# Mutating a nanobody against a glutaredoxin

The target was glutaredoxin from a Gammaproteobacteria bacterium.

Target sequence: MQTKFKVVVYGTKWCIYCIAARRLLKNKKIKYENIIVSNANKRKELELLSGGKTVPQIFINSKPIGGFDQLLSLEENGFLESMLEKS

Starting nanobody, numbered sequentially along the chain: EVQLVESGGGLVQAGDSLRLSCTASGRTSSIYTTAWFRQAPGKEREFVSVIDARIDVTDYADSVRGRFSISADSAKNTVYLQMNSLKPEDTAVYYCAVSLSRGTLNNVDEDEYDHWGQGTQVTVSS

This is the structural model for those sequences.
Amino acid sequence: MQTKFKVVVYGTKWCIYCIAARRLLKNKKIKYENIIVSNANKRKELELLSGGKTVPQIFINSKPIGGFDQLLSLEENGFLESMLEKS
Amino acid sequence: EVQLVESGGGLVQAGDSLRLSCTASGRTSSIYTTAWFRQAPGKEREFVSVIDARIDVTDYADSVRGRFSISADSAKNTVYLQMNSLKPEDTAVYYCAVSLSRGTLNNVDEDEYDHWGQGTQVTVSS
Repeated sequence: MQTKFKVVVYGTKWCIYCIAARRLLKNKKIKYENIIVSNANKRKELELLSGGKTVPQIFINSKPIGGFDQLLSLEENGFLESMLEKS
Repeated sequence: EVQLVESGGGLVQAGDSLRLSCTASGRTSSIYTTAWFRQAPGKEREFVSVIDARIDVTDYADSVRGRFSISADSAKNTVYLQMNSLKPEDTAVYYCAVSLSRGTLNNVDEDEYDHWGQGTQVTVSS
């Protein structure tokens, strides 16, 4: 994964929890890359890379952290900013 | 189990407003997403709107954006669809549906929803 962003969000066009993930990151002023997986091959590649079948799939420092529920848990428990400081 | 009852349908004239309700009962703590779909005679059922009320995130089909508004009253286990500026093209049976998970790939896909109501008829005359 080649990106300038510490946070990468993979999603689809019609994905309410992708909207929720982006809103959370924007409200915390965290820059992120948004990638739309548009076909079945790319969805299978994402599943292998992330370990999850659903969207969003979120990566921090190139490591998969899971979906929206996992992102929300990191924020609610106060770990999101410290995880971003580790590179 | 989760059971859903829609209400608030009826016959109105073009330009009128109508408010639909979807009241959930049973194991309502399992609900993450509530959506409205509609089916006009002879047509396939189509997505209208969706909400996750716990985090207040919504989305709408382009055909209704700006005219319809989805909201929730969690104390009453009820999701509302406020329909303004109704058109004859909005005539349909309106269904509410719920998903018990947040991991959906496509909110417009009927297969992403676990429980459905029986529907309420909305008829908009010209």

Every structure here, and every gain, loss or lack of change in binding, was computed rather than measured.

## Aspartate in place of Tyr32, valine in place of Thr104

The first variant put aspartate in place of Tyr32 in CDR1 and valine in place of Thr104 in CDR3, and predicted binding was greatly reduced. In the parent, both residues only grazed the target, Tyr32 at Tyr17 and Thr104 at Cys15, Tyr17 and Val55. The variant could not be placed reliably, so neither mutation could be singled out. The starting nanobody remained the parent.

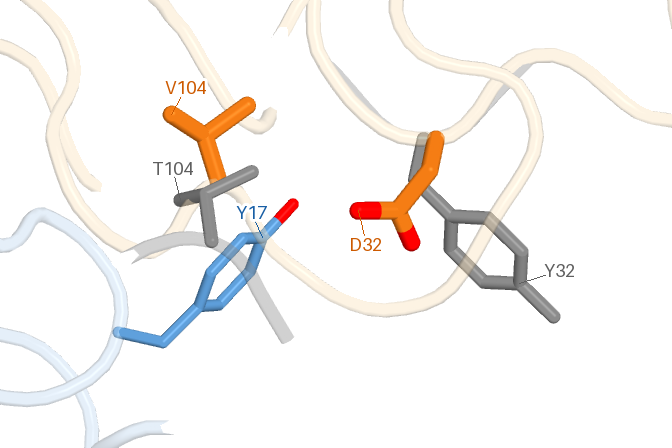
Asp32 and Val104 near target Tyr17, with the variant laid onto the parent's pose; close-ups show old side chains in gray, new ones in orange and target residues in blue. In every panel, a dashed line is a polar contact in that particular model; the text counts only contacts that most of the models share.

## Tyrosine in place of Gly103

With tyrosine in place of Gly103, the nanobody was less likely to bind, by the model. This CDR3 glycine had lain at the edge of target Thr54 and Val55, and the variant had no dependable pose. A rigid ring may have been awkward to accommodate there. The mutation was dropped.

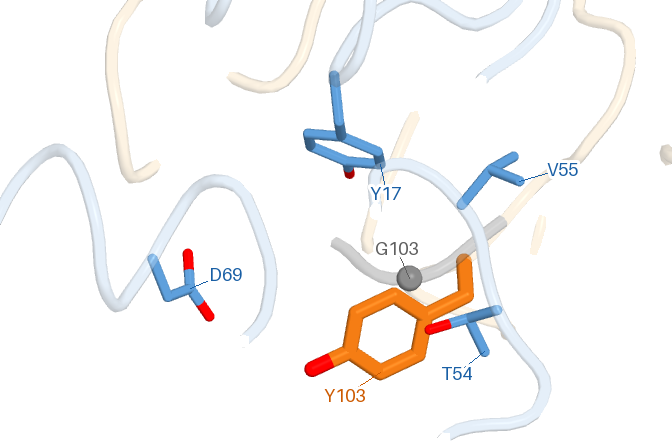
Tyrosine in place of Gly103, with target Tyr17, Thr54, Val55 and Asp69.

## Isoleucine in place of Asn107

Isoleucine in place of Asn107, in CDR3, improved predicted binding. Asparagine had packed against target Cys15 and Ile16 and made a backbone-to-backbone hydrogen bond with Trp14. Isoleucine kept that bond and packed against Trp14, Ile16 and Ile19, a nonpolar patch that probably suited it better than a polar amide.

The pose also shifted. Nanobody Phe47 and Asp59 came against Trp14, and Thr58 hydrogen-bonded to target Arg23, while nanobody Val50 left Ile16 and Asp52 left Tyr17. This variant became the parent.

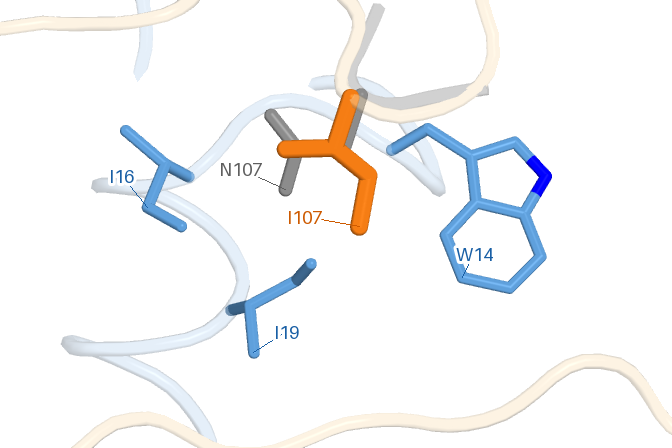
Isoleucine in place of Asn107 beside target Trp14, Ile16 and Ile19, with the earlier nanobody laid onto the variant's pose.

## Leucine in place of Ile55

Predicted binding was essentially unchanged by leucine in place of Ile55, in CDR2. Both residues packed against target Tyr17 and Phe68, and leucine also reached Ile16. These aromatic rings seemed to accept either aliphatic shape. The parent kept Ile55.

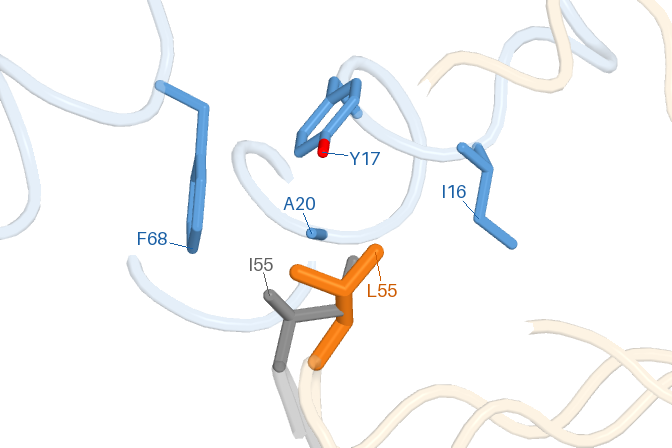
Leucine in place of Ile55, with target Ile16, Tyr17, Ala20 and Phe68.

## Proline in place of Arg102

Proline in place of Arg102 left predicted binding about the same. The CDR3 arginine had packed against and hydrogen-bonded to target Tyr17 and formed a salt bridge with Asp69, whereas proline merely brushed Tyr17. Those interactions apparently added little overall, as can happen when charged groups pay to shed water. Arg102 stayed.

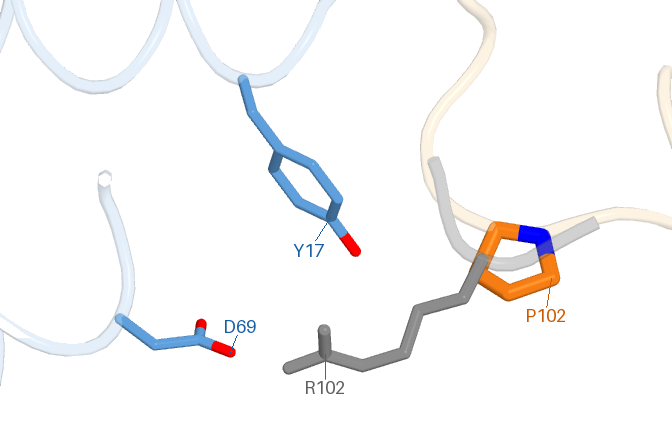
Proline in place of Arg102, with target Tyr17 and Asp69.

## Alanine in place of Val108, asparagine in place of Glu112

A CDR3 variant with alanine in place of Val108 and asparagine in place of Glu112 had reduced predicted binding. Alanine still packed against target Trp14, though it had less surface to offer than valine. Position 112 made no lasting contact in either form, and nanobody Thr58 lost its hydrogen bond to target Arg23. Thinner cover for Trp14 was a plausible cause, but the mutations were not separated. Neither was kept.

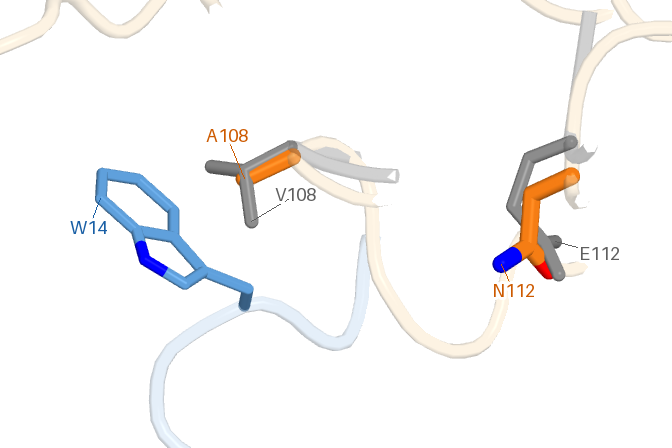
Alanine in place of Val108 and asparagine in place of Glu112, with target Trp14.

## Tyrosine in place of Val57

Tyrosine in place of Val57 made the nanobody much less likely to bind, by the model. The CDR2 valine had nestled against Ile16, Ile19 and Ala20 on a target helix. No reliable pose emerged with tyrosine, suggesting that this shallow site lacked room for a large ring. Val57 was retained.

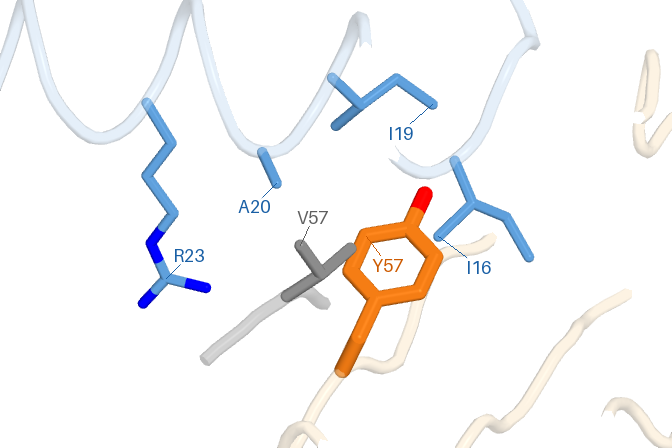
Tyrosine in place of Val57, with target Ile16, Ile19, Ala20 and Arg23.

## Isoleucine in place of Val108

With isoleucine in place of Val108, predicted binding was effectively unchanged. Isoleucine lay against target Trp14 as valine had, and nanobody Ile55 picked up contact with target Ile16. Valine appeared large enough for this job already, and it stayed in the parent.

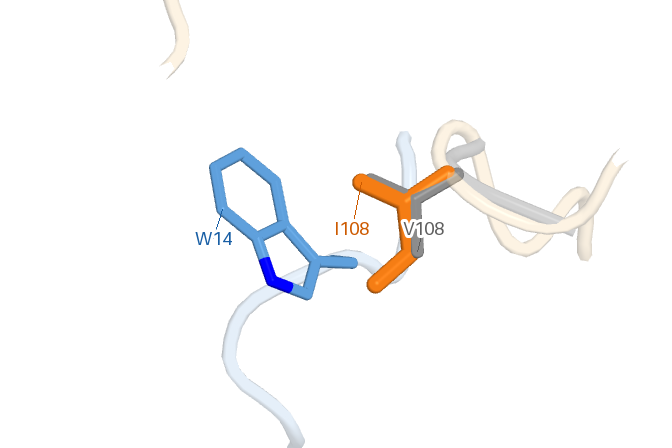
Isoleucine in place of Val108, beside target Trp14.

## Tyrosine in place of Asp59, aspartate in place of Arg102

Combining tyrosine in place of Asp59, in CDR2, with aspartate in place of Arg102 had no clear effect on predicted binding. Tyrosine kept the contact with target Trp14 and added Ile19. Asp102 still packed against and hydrogen-bonded to target Tyr17, but the salt bridge to Asp69 was gone. Elsewhere, nanobody Ile55 reached target Ile16, Leu105 made a backbone hydrogen bond with Cys15, and Phe47 left Trp14.

Gains and losses may have cancelled, although the result agreed with the proline variant in suggesting that the salt bridge was dispensable. The parent was kept.

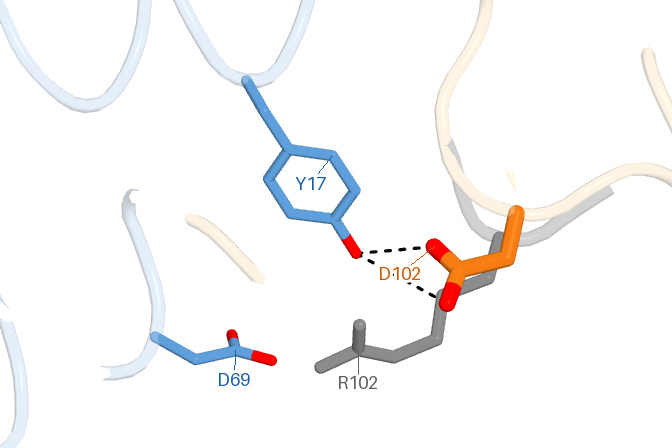
Aspartate in place of Arg102, with target Tyr17 and Asp69.

## Methionine in place of Ile107

Predicted binding was sharply reduced by methionine in place of Ile107. Methionine preserved the backbone hydrogen bond to target Trp14 and the packing against Trp14 and Ile19, but it missed Ile16. Nanobody Thr58 also lost its bond to target Arg23, and Asp59 its contact with Trp14. Being nonpolar was evidently not enough: a flexible, unbranched chain probably filled this patch less well. Ile107 stayed.

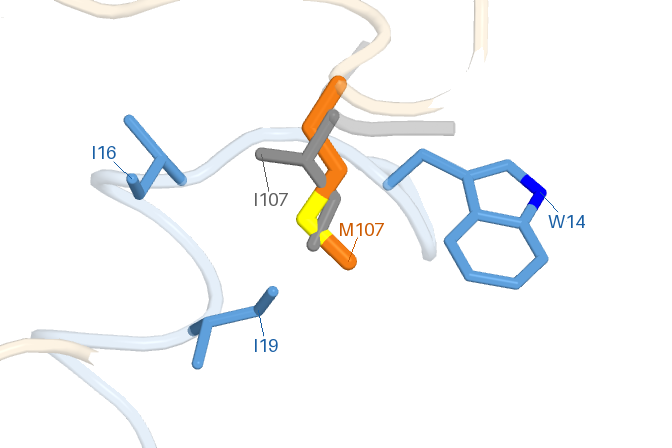
Methionine in place of Ile107, with target Trp14, Ile16 and Ile19.

## Tyrosine in place of Gly103, with Ile107 present

Tried on the Ile107 parent, tyrosine in place of Gly103 reduced predicted binding. Glycine had skimmed target Ile16 and Tyr17. Tyrosine only skimmed Tyr17, and the neighboring nanobody Arg102 lost its hydrogen bond to that residue. The ring may have disturbed the loop while offering no packing in return, and it was not carried forward.

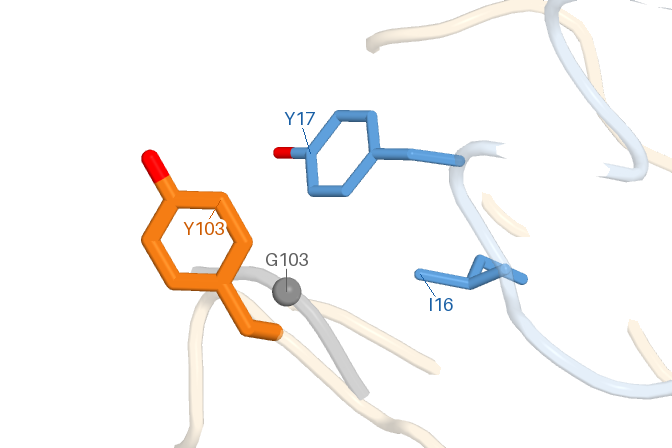
Tyrosine in place of Gly103, with target Ile16 and Tyr17.

## Glycine in place of Val108

By the model, glycine in place of Val108 made binding less likely. Valine's packing against target Trp14 dwindled to a slight touch, and nanobody Asp59 also left Trp14, although Ile55 gained contact with target Ile16. Together with the alanine and isoleucine variants, this suggested that position 108 needed roughly valine's bulk to cover the tryptophan. The valine was kept.

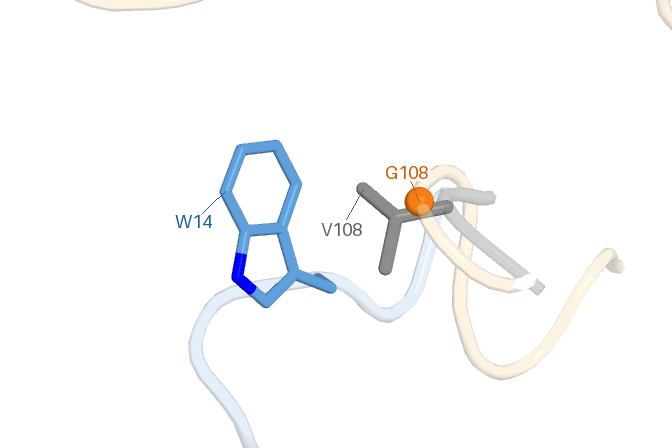
Glycine in place of Val108, beside target Trp14.

## Valine in place of Asp59, tyrosine in place of Ile107

Valine in place of Asp59, paired with tyrosine in place of Ile107, reduced predicted binding. Val59 gave up the contact with target Trp14 and scarcely reached Ile19. Tyr107 kept isoleucine's backbone bond and its packing partners, target Trp14, Ile16 and Ile19. Nanobody Asn106 moved against Trp14, but Phe47 left it, and Thr58 lost its bond to target Arg23. Touching the same residues need not mean fitting them equally well, though either mutation could have been responsible. Both were discarded.

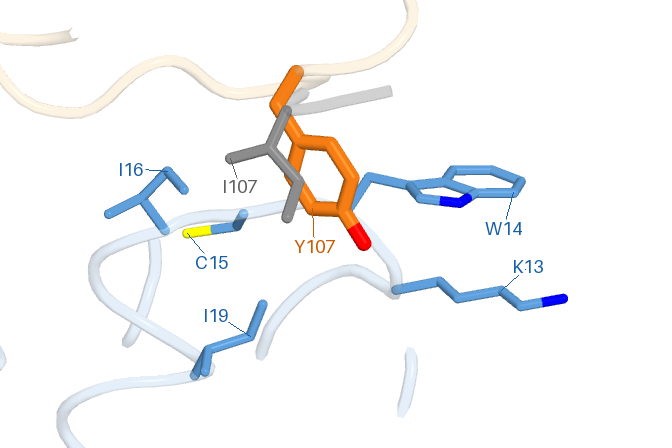
Tyrosine in place of Ile107, with target Lys13, Trp14, Cys15, Ile16 and Ile19.

## Tyrosine in place of Asn106

The variant with tyrosine in place of Asn106, in CDR3, was less likely to bind, by the model. Tyrosine packed against target Trp14, which asparagine had hardly reached, and nanobody Ile55 gained contact with target Ile16. However, the backbone hydrogen bond between nanobody Thr104 and Ile16 disappeared. The extra packing may have pulled the loop out of line. Asn106 remained.

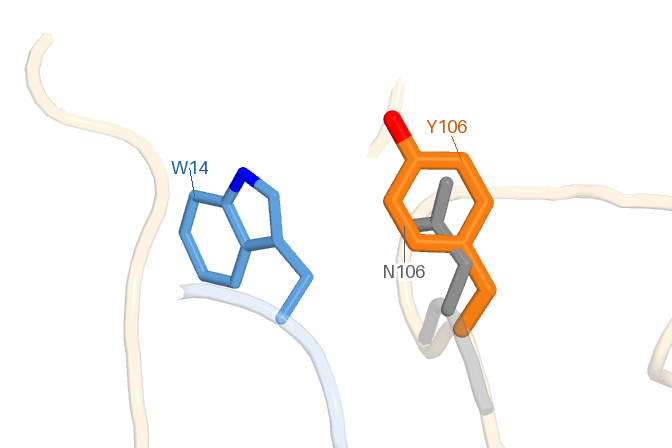
Tyrosine in place of Asn106, beside target Trp14.

## Glycine in place of Thr104

Glycine in place of Thr104 left predicted binding much as it was. Threonine had packed against target Ile16 and bonded to it backbone to backbone, while glycine only grazed Tyr17. Neighbors seemed to compensate: nanobody Leu105 took over the backbone bond, and Thr33 and Ile55 packed against Ile16. Nanobody Thr58, Asp59 and Arg102 lost interactions with target Arg23, Trp14 and Tyr17, respectively. Threonine's side chain appeared to contribute little, but the parent stayed as it was.

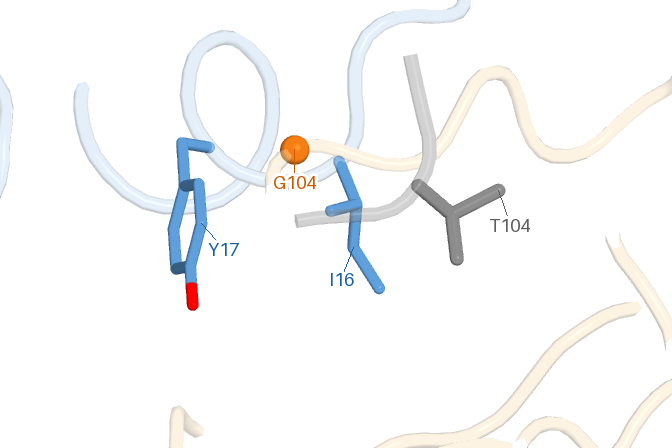
Glycine in place of Thr104, with target Ile16 and Tyr17.

## Asparagine in place of Thr104

Predicted binding was improved by asparagine in place of Thr104. Where threonine had engaged target Ile16, asparagine packed against Cys15 and Tyr17 and hydrogen-bonded to the backbone of Ile16, Tyr17 and Val55. Backbone groups at the start of a helix often lack partners, and an amide can both accept and donate hydrogen bonds. That probably explained the gain, since neither glycine nor valine, tried earlier, has a polar side chain.

Nanobody Ile55 also gained packing against target Ile16 and Ala20, and Asp62 formed a salt bridge with Lys13. Nanobody Asp59 left target Trp14, and Arg102 lost its packing and hydrogen bond with Tyr17. This variant became the parent.

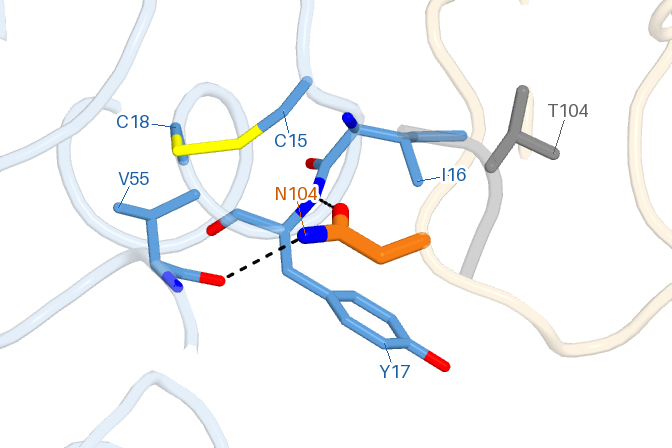
Asparagine in place of Thr104, with target Cys15, Ile16, Tyr17, Cys18 and Val55.

## Serine in place of Asp52, arginine in place of Gly103

With serine in place of Asp52, in CDR2, and arginine in place of Gly103, the nanobody was more likely to bind, by the model. Aspartate had packed against target Ile16, which serine only brushed. Arginine, like glycine, made just glancing contact with target Ile16 and Tyr17, while nanobody Tyr32 gained a hydrogen bond to Tyr17.

Removing a charge from beside nonpolar Ile16 may have helped, but the contacts did not clearly explain the gain or assign it to either mutation. Position 103 could evidently hold a long, flexible side chain in this setting. Both mutations were carried forward.

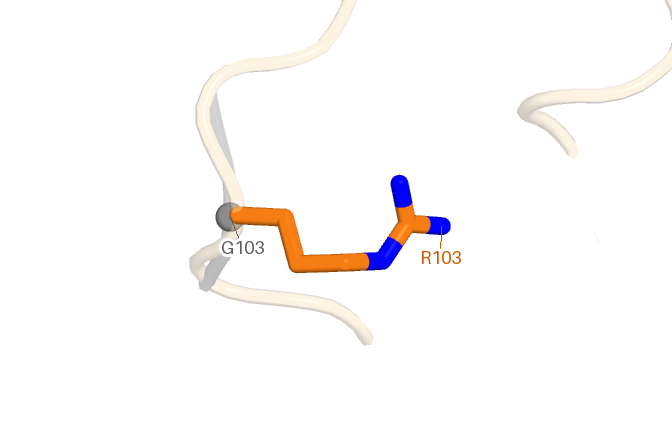
Arginine in place of Gly103, with no target residue near enough to be drawn.

## The resulting nanobody

The best design carried Ser52, Arg103, Asn104 and Ile107. Its predicted binding was greatly improved over the starting nanobody, and its interface was modelled with confidence.

Final sequence: EVQLVESGGGLVQAGDSLRLSCTASGRTSSIYTTAWFRQAPGKEREFVSVISARIDVTDYADSVRGRFSISADSAKNTVYLQMNSLKPEDTAVYYCAVSLSRRNLNIVDEDEYDHWGQGTQVTVSS

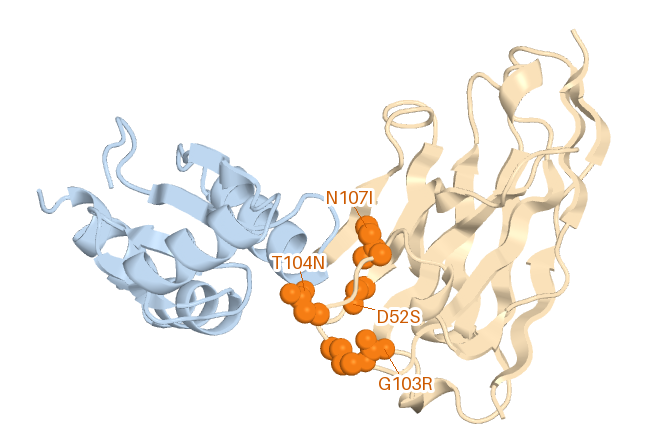
The whole final complex, with the target in pale blue, the nanobody in pale orange and the side chains that differ from the start as orange spheres.

## What this target wants from a binder

The predictions favored well-fitted nonpolar side chains over target Trp14, Ile16, Ile19 and Ala20. On the nanobody, that meant isoleucine at 107, a compact valine at 57, and valine or isoleucine at 108, with framework Phe47 also resting on Trp14. Either isoleucine or leucine at 55 suited the target's Tyr17 and Phe68 rings.

They also favored satisfying the target's backbone. Nanobody Asn104 bonded to the main chain of Ile16, Tyr17 and Val55, while the backbones of Leu105 and Ile107 paired with those of target Ile16 and Trp14. Nanobody Asp56 and Asp62 formed salt bridges with target Arg23 and Lys13, though their worth was not tested, and the bridge to target Asp69 appeared expendable.

The predictions disfavored tyrosine at nanobody positions 57, 103 and 106, methionine at 107, and shrinking the side chain at 108. Overall, they rewarded matching the shape and polarity of each site more than adding bulk.